# An antibody Fv against an ArsR/SmtB family metalloregulator

The starting design was an antibody Fv modelled against a metalloregulator ArsR/SmtB family transcription factor from a Patescibacteria bacterium.

Target: MNRGRILELQCKALGNAKRLNILIHLKDGSMESVSEIAQIISLRIKPTSKHLQKLEAAYLLERRKRGLHVYYHLPLKRPAVLKAVLKTLN

Starting Fv: VH: EVQLLESGGGLVQPGGSLRLSCAASGFDFSEHGMAWVRQAPGKGLEWVSRIRRGGSETHYADSVKGRFTISRDNSKNTLYLQMNSLRAEDTAVYYCAGEDEFEEDGQPFYSYGVLGHWGQGTLVTVSS VL: DIQMTQSPSSLSASVGDRVTITCRASQSVVQSLAWYQQKPGKAPKLLIYKADWLLTGVPSRFSGSGSGTEFSLTISGLQPDDFATYYCQQSLRTPGTFGQGTKVEIK

Computed backbone of the complex, before any changes:
Amino acid sequence: MNRGRILELQCKALGNAKRLNILIHLKDGSMESVSEIAQIISLRIKPTSKHLQKLEAAYLLERRKRGLHVYYHLPLKRPAVLKAVLKTLN
Amino acid sequence: EVQLLESGGGLVQPGGSLRLSCAASGFDFSEHGMAWVRQAPGKGLEWVSRIRRGGSETHYADSVKGRFTISRDNSKNTLYLQMNSLRAEDTAVYYCAGEDEFEEDGQPFYSYGVLGHWGQGTLVTVSS
Amino acid sequence: DIQMTQSPSSLSASVGDRVTITCRASQSVVQSLAWYQQKPGKAPKLLIYKADWLLTGVPSRFSGSGSGTEFSLTISGLQPDDFATYYCQQSLRTPGTFGQGTKVEIK
């Protein structure tokens, strides 16, 4: 996938208030489960998982397994567009 | 060695003001969310206030909202609590505390709202 | 605010005992629950976060379990150093409320 298509995916994924709230919550370097994020953004599990999948597919989140649980966190090397968005919203 | 050193506690009359300071060392202060937790004599822990590492987002317990102000100066590695309109019920040991850092697969992460670094506390007594 | 209720308020135990402390939340906190130990005149010390993640350097005789609204801290083979007051804390929502504490005393 070329850089233009990646940026298009990222801009589309960033164009949602719930997804922006997820990113703001995680900006401090925490990692959280789908269930924790769902509670934080006040959505049910399934719509929350869809938001997380869109963010992950756009390289704006990464997932990790620990024991039986899956956790999400910001990429360790943050894309420039993500850095700019988080700086603007903070 | 991580250290959090509180200062500014003391005896004050009801309606008075105090400013608590917390000097941090031994860790990257600017990367951690910080909090104040208090403990009245013989009682349990009570969450008071929290500030995110960027400094712009603050939160307060209802019991202190409008009277207390948390702030931080990342260039001085210092956390502050300005306490105004003090009441007898504010009498407590005040702890400076910081969010913990942990490692997963060789990478640093931070514990949101969970306090791994603690000072020794400073006593605030509000009495006439 | 999410209320955190611990039980028992105190317990007496002997060295070598298994003790269990429970913590109940007034609404689900998922796994956003931490456990702290506090000895008289000292600051609290974090033991466990995310319900069952043991901090580095905390003895393996400590363990946590639970999710949602019910959680427990278990000490398997109580040692003299473990006589202290224990607090749970939820970290899902602000304010990050503490339980009232459980004092573990020597029998």
């Amino acid at each position: 996938m070329n850089r233009g298509r990646i940026l298009e995916l990222q801009c589309k994924a960033l164009g949602n208030a719930k997804r922006l709230n997820i990113l703001i919550h995680l900006k401090d370097g925490s990692m959280e489960s789908v269930s924790e994020i769902a509670q934080i953004i006040s959505l049910r599990i399934k719509p929350t998982s869809k938001h997380l999948q869109k963010l992950e597919a756009a390289y704006l989140l990464e997932r990790r397994k620990r024991g039986l649980h899956v956790y999400y966190h910001l990429p360790l090397k943050r894309p420039a567009v993500l850095k700019a968005v988080l700086k603007t919203l903070n | 060695e991580v250290q959090l050193l509180e200062s500014g506690g003391g005896l004050v009359q009801p309606g008075g003001s105090l400013r608590l300071s917390c000097a941090a060392s031994g860790f990257d202060f600017s990367e951690h969310g910080m909090a104040w937790v208090r403990q009245a004599p013989g009682k349990g822990l009570e969450w008071v206030s929290r500030i995110r590492r960027g400094g712009s987002e603050t939160h307060y317990a209802d019991s202190v909202k409008g009277r207390f102000t948390i702030s931080r100066d990342n260039s001085k590695n210092t956390l502050y609590l300005q306490m105004n309109s003090l009441r007898a019920e504010d009498t407590a040991v005040y702890y400076c505390a910081g969010e913990d850092e942990f490692e997963e697969d060789g990478q640093p992460f931070y514990s949101y709202g969970v306090l791994g670094h603690w000072g020794q506390g400073t006593l605030v007594t509000v009495s006439s | 605010d999410i209320q955190m209720t611990q039980s028992p308020s105190s317990l007496s135990a002997s060295v070598g005992d298994r003790v269990t402390i429970t913590c109940r939340a007034s609404q689900s906190v998922v796994q956003s629950l931490a456990w702290y130990q506090q000895k008289p005149g000292k600051a609290p010390k974090l033991l466990i976060y995310k319900a069952d993640w043991l901090l580095t350097g905390v003895p393996s005789r400590f363990s946590g379990s639970g999710s949602g609204t019910e959680f427990s801290l278990t000490i398997s083979g109580l040692q003299p150093d473990d006589f202290a007051t224990y607090y749970c804390q939820q970290s899902l929502r602000t304010p990050g409320t503490f339980g009232q504490g459980t004092k573990v005393e020597i029998k």

All structures and outcomes here were computed, and none was tested experimentally. Binder residues carry H: or L: for the heavy or light chain, numbered sequentially along each; target residues have no prefix.

CDR-H2 met the target around Lys27 and Asp28. CDR-H3 lay across the loop containing Gly29 and Met31 and the strands bearing Arg64, Arg66 and His73. The light chain covered His69, Tyr71 and the helical residues from Ser35 to Ile40. Each candidate was compared with the baseline, the best design up to that point.

## CDR-H3 and the light-chain contacts

H:Y110F/L:Q31E had a strongly negative predicted effect. H:Tyr110 had rested on Gly29, sharing a backbone hydrogen bond, and L:Gln31 had hydrogen-bonded to His69. The candidate could not be placed reliably, and neither mutation could be singled out.

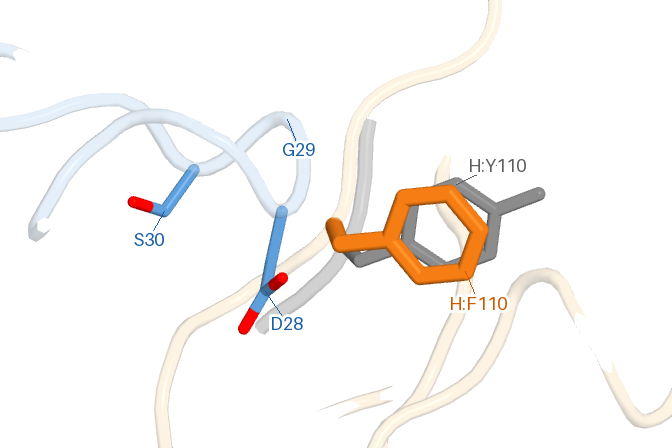
H:Y110F beside Asp28, Gly29 and Ser30, with the old side chain gray, the new one orange and target residues blue. Throughout, dashed lines are the polar contacts of just the one model drawn; the text follows the consensus of the predictions, so the two can differ.

For H:Q107R/L:Q31E, the predicted effect was positive, and both mutations entered the baseline. H:Gln107 had only packed against Leu76. Arginine kept that contact and added a salt bridge to Glu62 and a hydrogen bond to the Leu74 backbone, despite nearby Arg64. L:Glu31 still touched His69 but lost its hydrogen bond and sat near the like-charged Glu36. The arginine seemed the likelier contributor, though the two changed together.

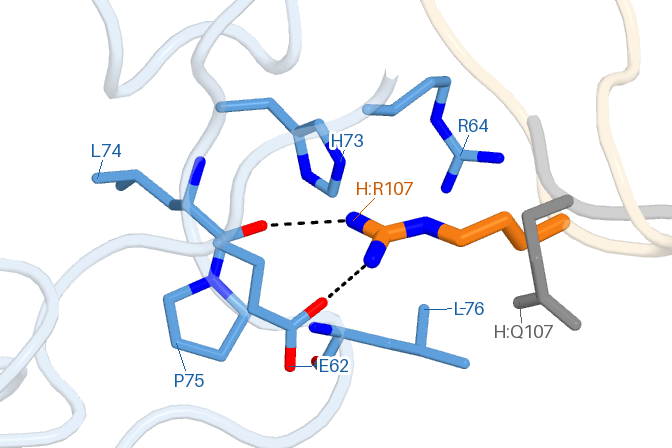
H:Q107R with Glu62, Arg64, His73, Leu74 and Leu76.

H:F109T produced a large negative predicted effect. The phenylalanine had packed against Met31, Arg64 and His73, and with threonine no dependable pose emerged. A small polar side chain probably could not bridge the loop and strands as the ring had.

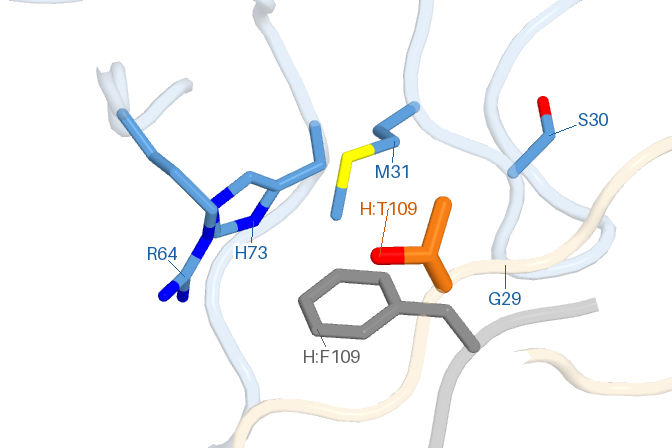
H:F109T overlaid on the earlier pose, near Met31, Arg64 and His73.

The predicted effect of H:R107L/L:R93H was also strongly negative. Leucine could not reproduce the salt bridge to Glu62, and the shorter histidine might not reach the Gln39 backbone, to which L:Arg93 had hydrogen-bonded. With the placement uncertain, either loss could have mattered.

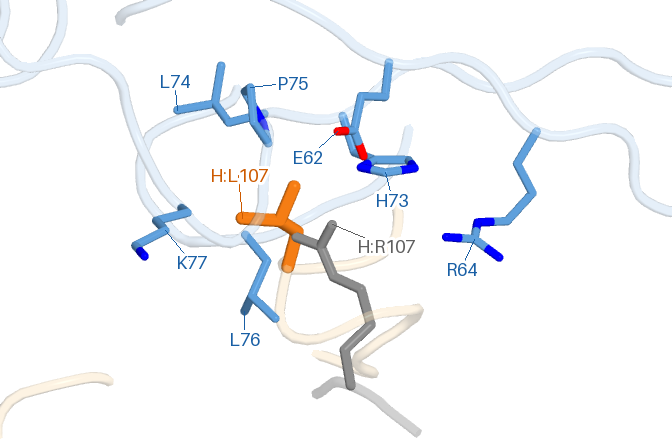
H:R107L overlaid on the earlier pose, near Glu62, Leu74 and Leu76.

H:Y110F alone had a negative predicted effect. Phenylalanine preserved both the backbone hydrogen bond and the packing at Gly29, so the contacts did not explain the cost of removing the hydroxyl. This candidate did hold a pose, and it differed from the first only by H:Q107R, suggesting that the arginine helped anchor the complex.

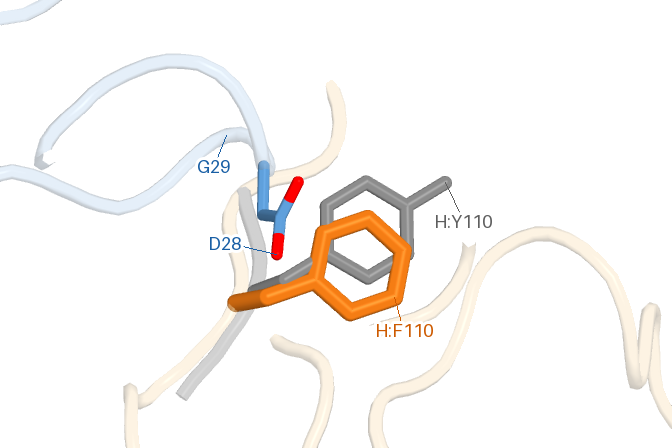
H:Y110F beside Asp28 and Gly29.

With H:F109H/H:Y110N, the predicted effect was sharply negative. Smaller, polar residues replaced the rings that had covered Met31, Arg64, His73 and Gly29, and no convincing complex formed in the prediction. This fitted a need for large aromatic side chains here, without separating the two positions.

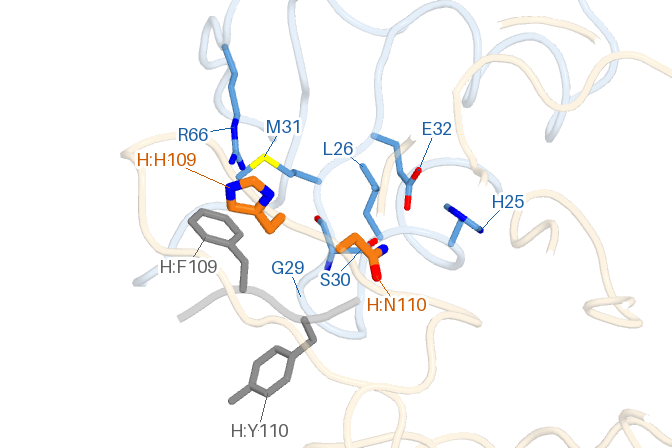
H:F109H/H:Y110N overlaid on the earlier pose, near Gly29, Ser30 and Met31.

## CDR-H2 and the surrounding loops

H:R53F/L:W53R had a strongly negative predicted effect. H:Arg53 had formed a salt bridge and a hydrogen bond with Asp28, while L:Trp53 had packed against Met31, Arg66 and Tyr71. The candidate's position was unresolved. Plausible causes were the lost charge pair and the replacement of a broad ring by a positive charge near Arg66.

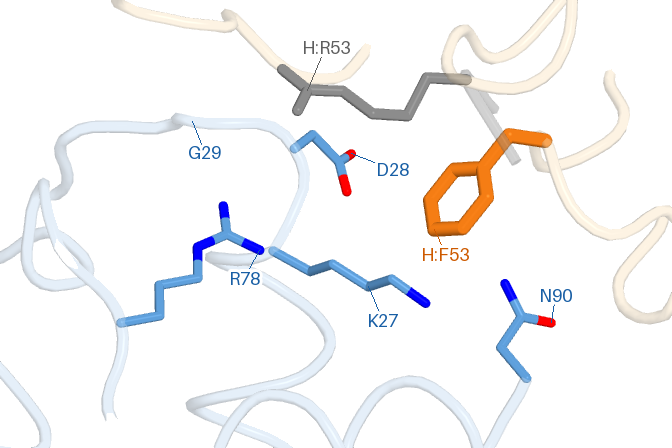
H:R53F with Lys27, Asp28 and Arg78.

The predicted effect of L:R93V was negative. Arginine had hydrogen-bonded to the Gln39 backbone, whereas valine made no lasting target contact. Reaching this part of the helix apparently required a long hydrogen-bond donor.

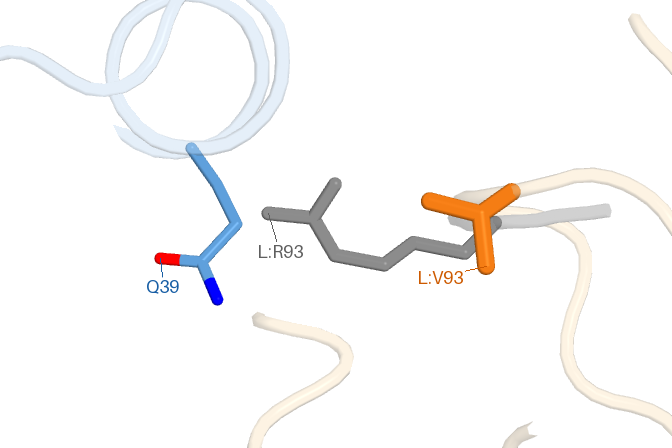
L:R93V beside Gln39.

H:R52K, although it conserved the charge, had a large negative predicted effect. Lysine kept the salt bridge to Asp28 but lost arginine's hydrogen bonds to the Ile24 and His25 backbones. Elsewhere, H:Ser56 lost its hydrogen bond to Asn90, and H:Tyr112 its packing on His25. Arginine's flat guanidinium group, with its several donors, may have organized this region in a way that charge alone could not.

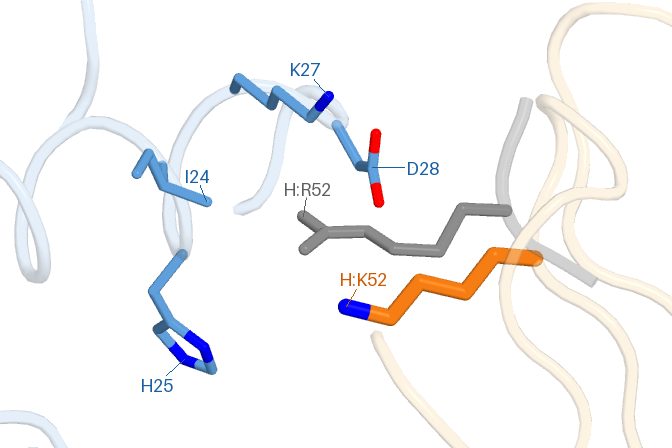
H:R52K with Ile24, His25, Lys27 and Asp28.

For H:S56Q/L:R93F, the predicted effect was strongly negative. H:Ser56 had hydrogen-bonded to and packed against Asn90, which glutamine only grazed. L:Phe93 leaned on Gln39 but could not supply arginine's hydrogen bond, and H:Tyr110 also stopped packing on Gly29. Losing polar contacts at two separate sites probably contributed.

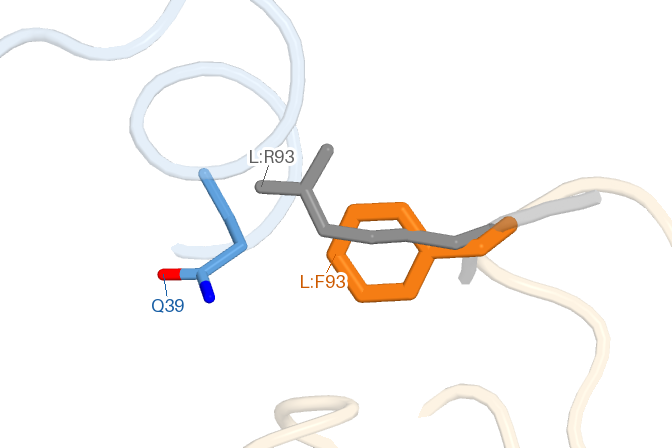
L:R93F beside Gln39.

H:R50L/H:F102H/H:Y112D gave a strongly negative predicted effect. H:Arg50 had no persistent target contact in the baseline, but H:Phe102 had packed on Met31 and H:Tyr112 on His25. No trustworthy pose remained. Making both packing residues more polar might have been costly, though the three mutations could not be disentangled.

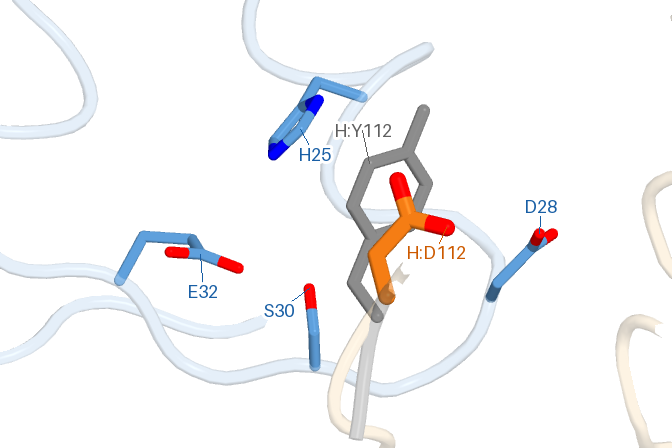
H:Y112D overlaid on the earlier pose, near His25, Asp28, Ser30 and Glu32.

The predicted effect of H:R52F/L:V30A/L:W53E was heavily negative. It removed the arginine that paired with Asp28, shortened the valine against Ser35 and Glu36, and replaced the tryptophan covering Met31, Arg66 and Tyr71. Without a reliable placement, the individual contributions were unknown.

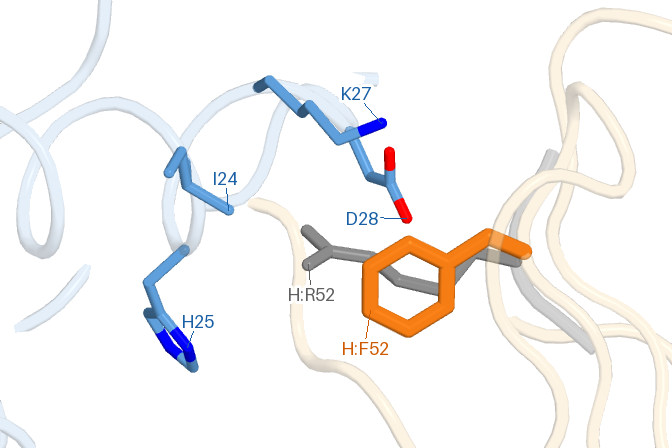
H:R52F overlaid on the earlier pose, near Ile24, His25, Lys27 and Asp28.

H:R52E/H:R107F/H:Y112I likewise had a large negative predicted effect. It discarded the arginines paired with Asp28 and Glu62, along with the ring on His25, and left the docking uncertain. Glutamate would be expected to repel Asp28, although that was only one possible cause.

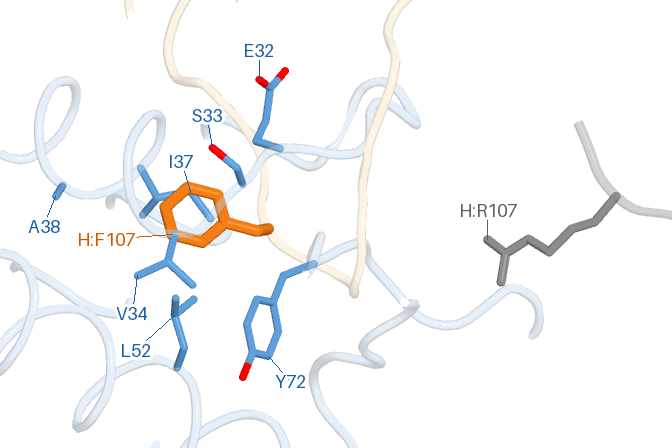
H:R107F overlaid on the earlier pose, with Glu32, Ser33, Val34 and Tyr72.

## CDR-L1 and the heavy-chain loops

L:V30A by itself had a positive predicted effect and joined the baseline. Alanine packed against Ser35 and Glu36 as valine had, while L:Ser32 gained a backbone hydrogen bond to Glu36 and L:Lys50 gained packing there. The smaller side chain may have let the light chain settle against the helix. H:Arg52 lost its hydrogen bonds to Ile24 and His25, so those bonds were evidently dispensable in this arrangement.

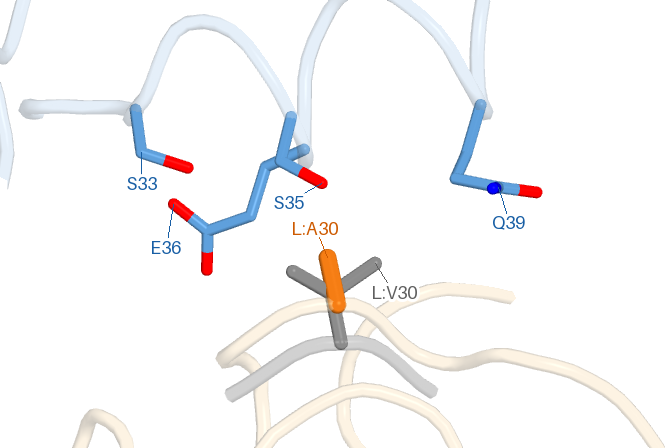
L:V30A with Ser33, Ser35, Glu36 and Gln39.

For H:R53K/H:G54D/H:D100L, the predicted effect was positive, and all three were retained. H:Lys53 still packed on Asp28 but gave up arginine's salt bridge and hydrogen bond. The other two positions made no sustained target contact before or after, and the packing of H:Tyr110 on Gly29 and L:Lys50 on Glu36 disappeared. The contacts therefore did not account for the gain.

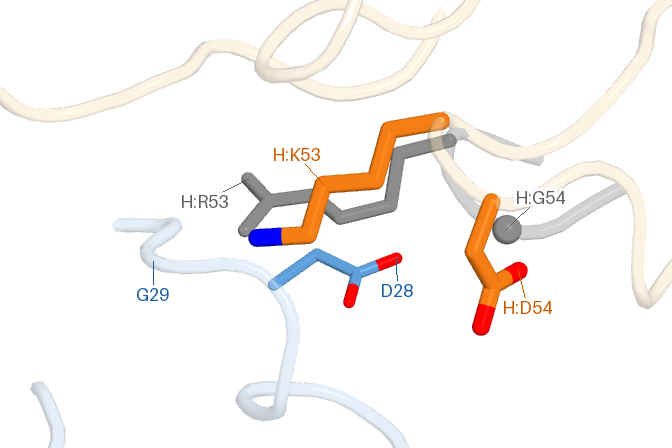
H:R53K/H:G54D near Asp28 and Gly29.

## The interface as a whole

The best design carried H:R53K/H:G54D/H:D100L/H:Q107R/L:V30A/L:Q31E. Its interface was modelled with confidence, and the combined predicted effect relative to the start was strongly positive.

Final Fv: VH: EVQLLESGGGLVQPGGSLRLSCAASGFDFSEHGMAWVRQAPGKGLEWVSRIRKDGSETHYADSVKGRFTISRDNSKNTLYLQMNSLRAEDTAVYYCAGELEFEEDGRPFYSYGVLGHWGQGTLVTVSS VL: DIQMTQSPSSLSASVGDRVTITCRASQSVAESLAWYQQKPGKAPKLLIYKADWLLTGVPSRFSGSGSGTEFSLTISGLQPDDFATYYCQQSLRTPGTFGQGTKVEIK

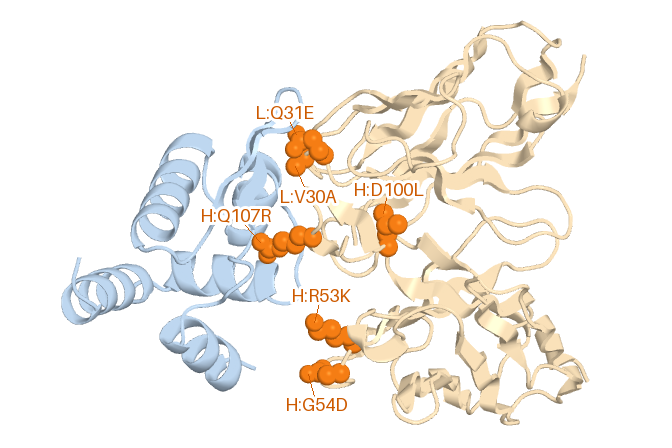
The final complex, with the target pale blue, the binder pale orange and side chains that differ from the start as orange spheres.

The predictions favored aromatic cover around Met31 with charge pairs at its edges. The clearest support, from single mutations, was for H:Phe109 over Met31 and His73, H:Tyr110 at Gly29, H:Arg52 at Asp28, L:Arg93 at the Gln39 backbone, and a small L:Ala30 against Ser35 and Glu36.

H:Arg107 facing Glu62 was also favored, on less direct evidence. H:Phe102 and L:Trp53 added packing on Met31, though neither was varied alone. H:Glu104, H:Asp105 and L:Lys50 paired with Arg66, Arg64 and Glu36, respectively, and were never varied.

The changes to avoid, by these predictions, were shrinking the central aromatic residues, putting hydrophobic side chains in place of the arginines that reached polar partners, and assuming that a similar residue would do: both H:Y110F and H:R52K had negative predicted effects.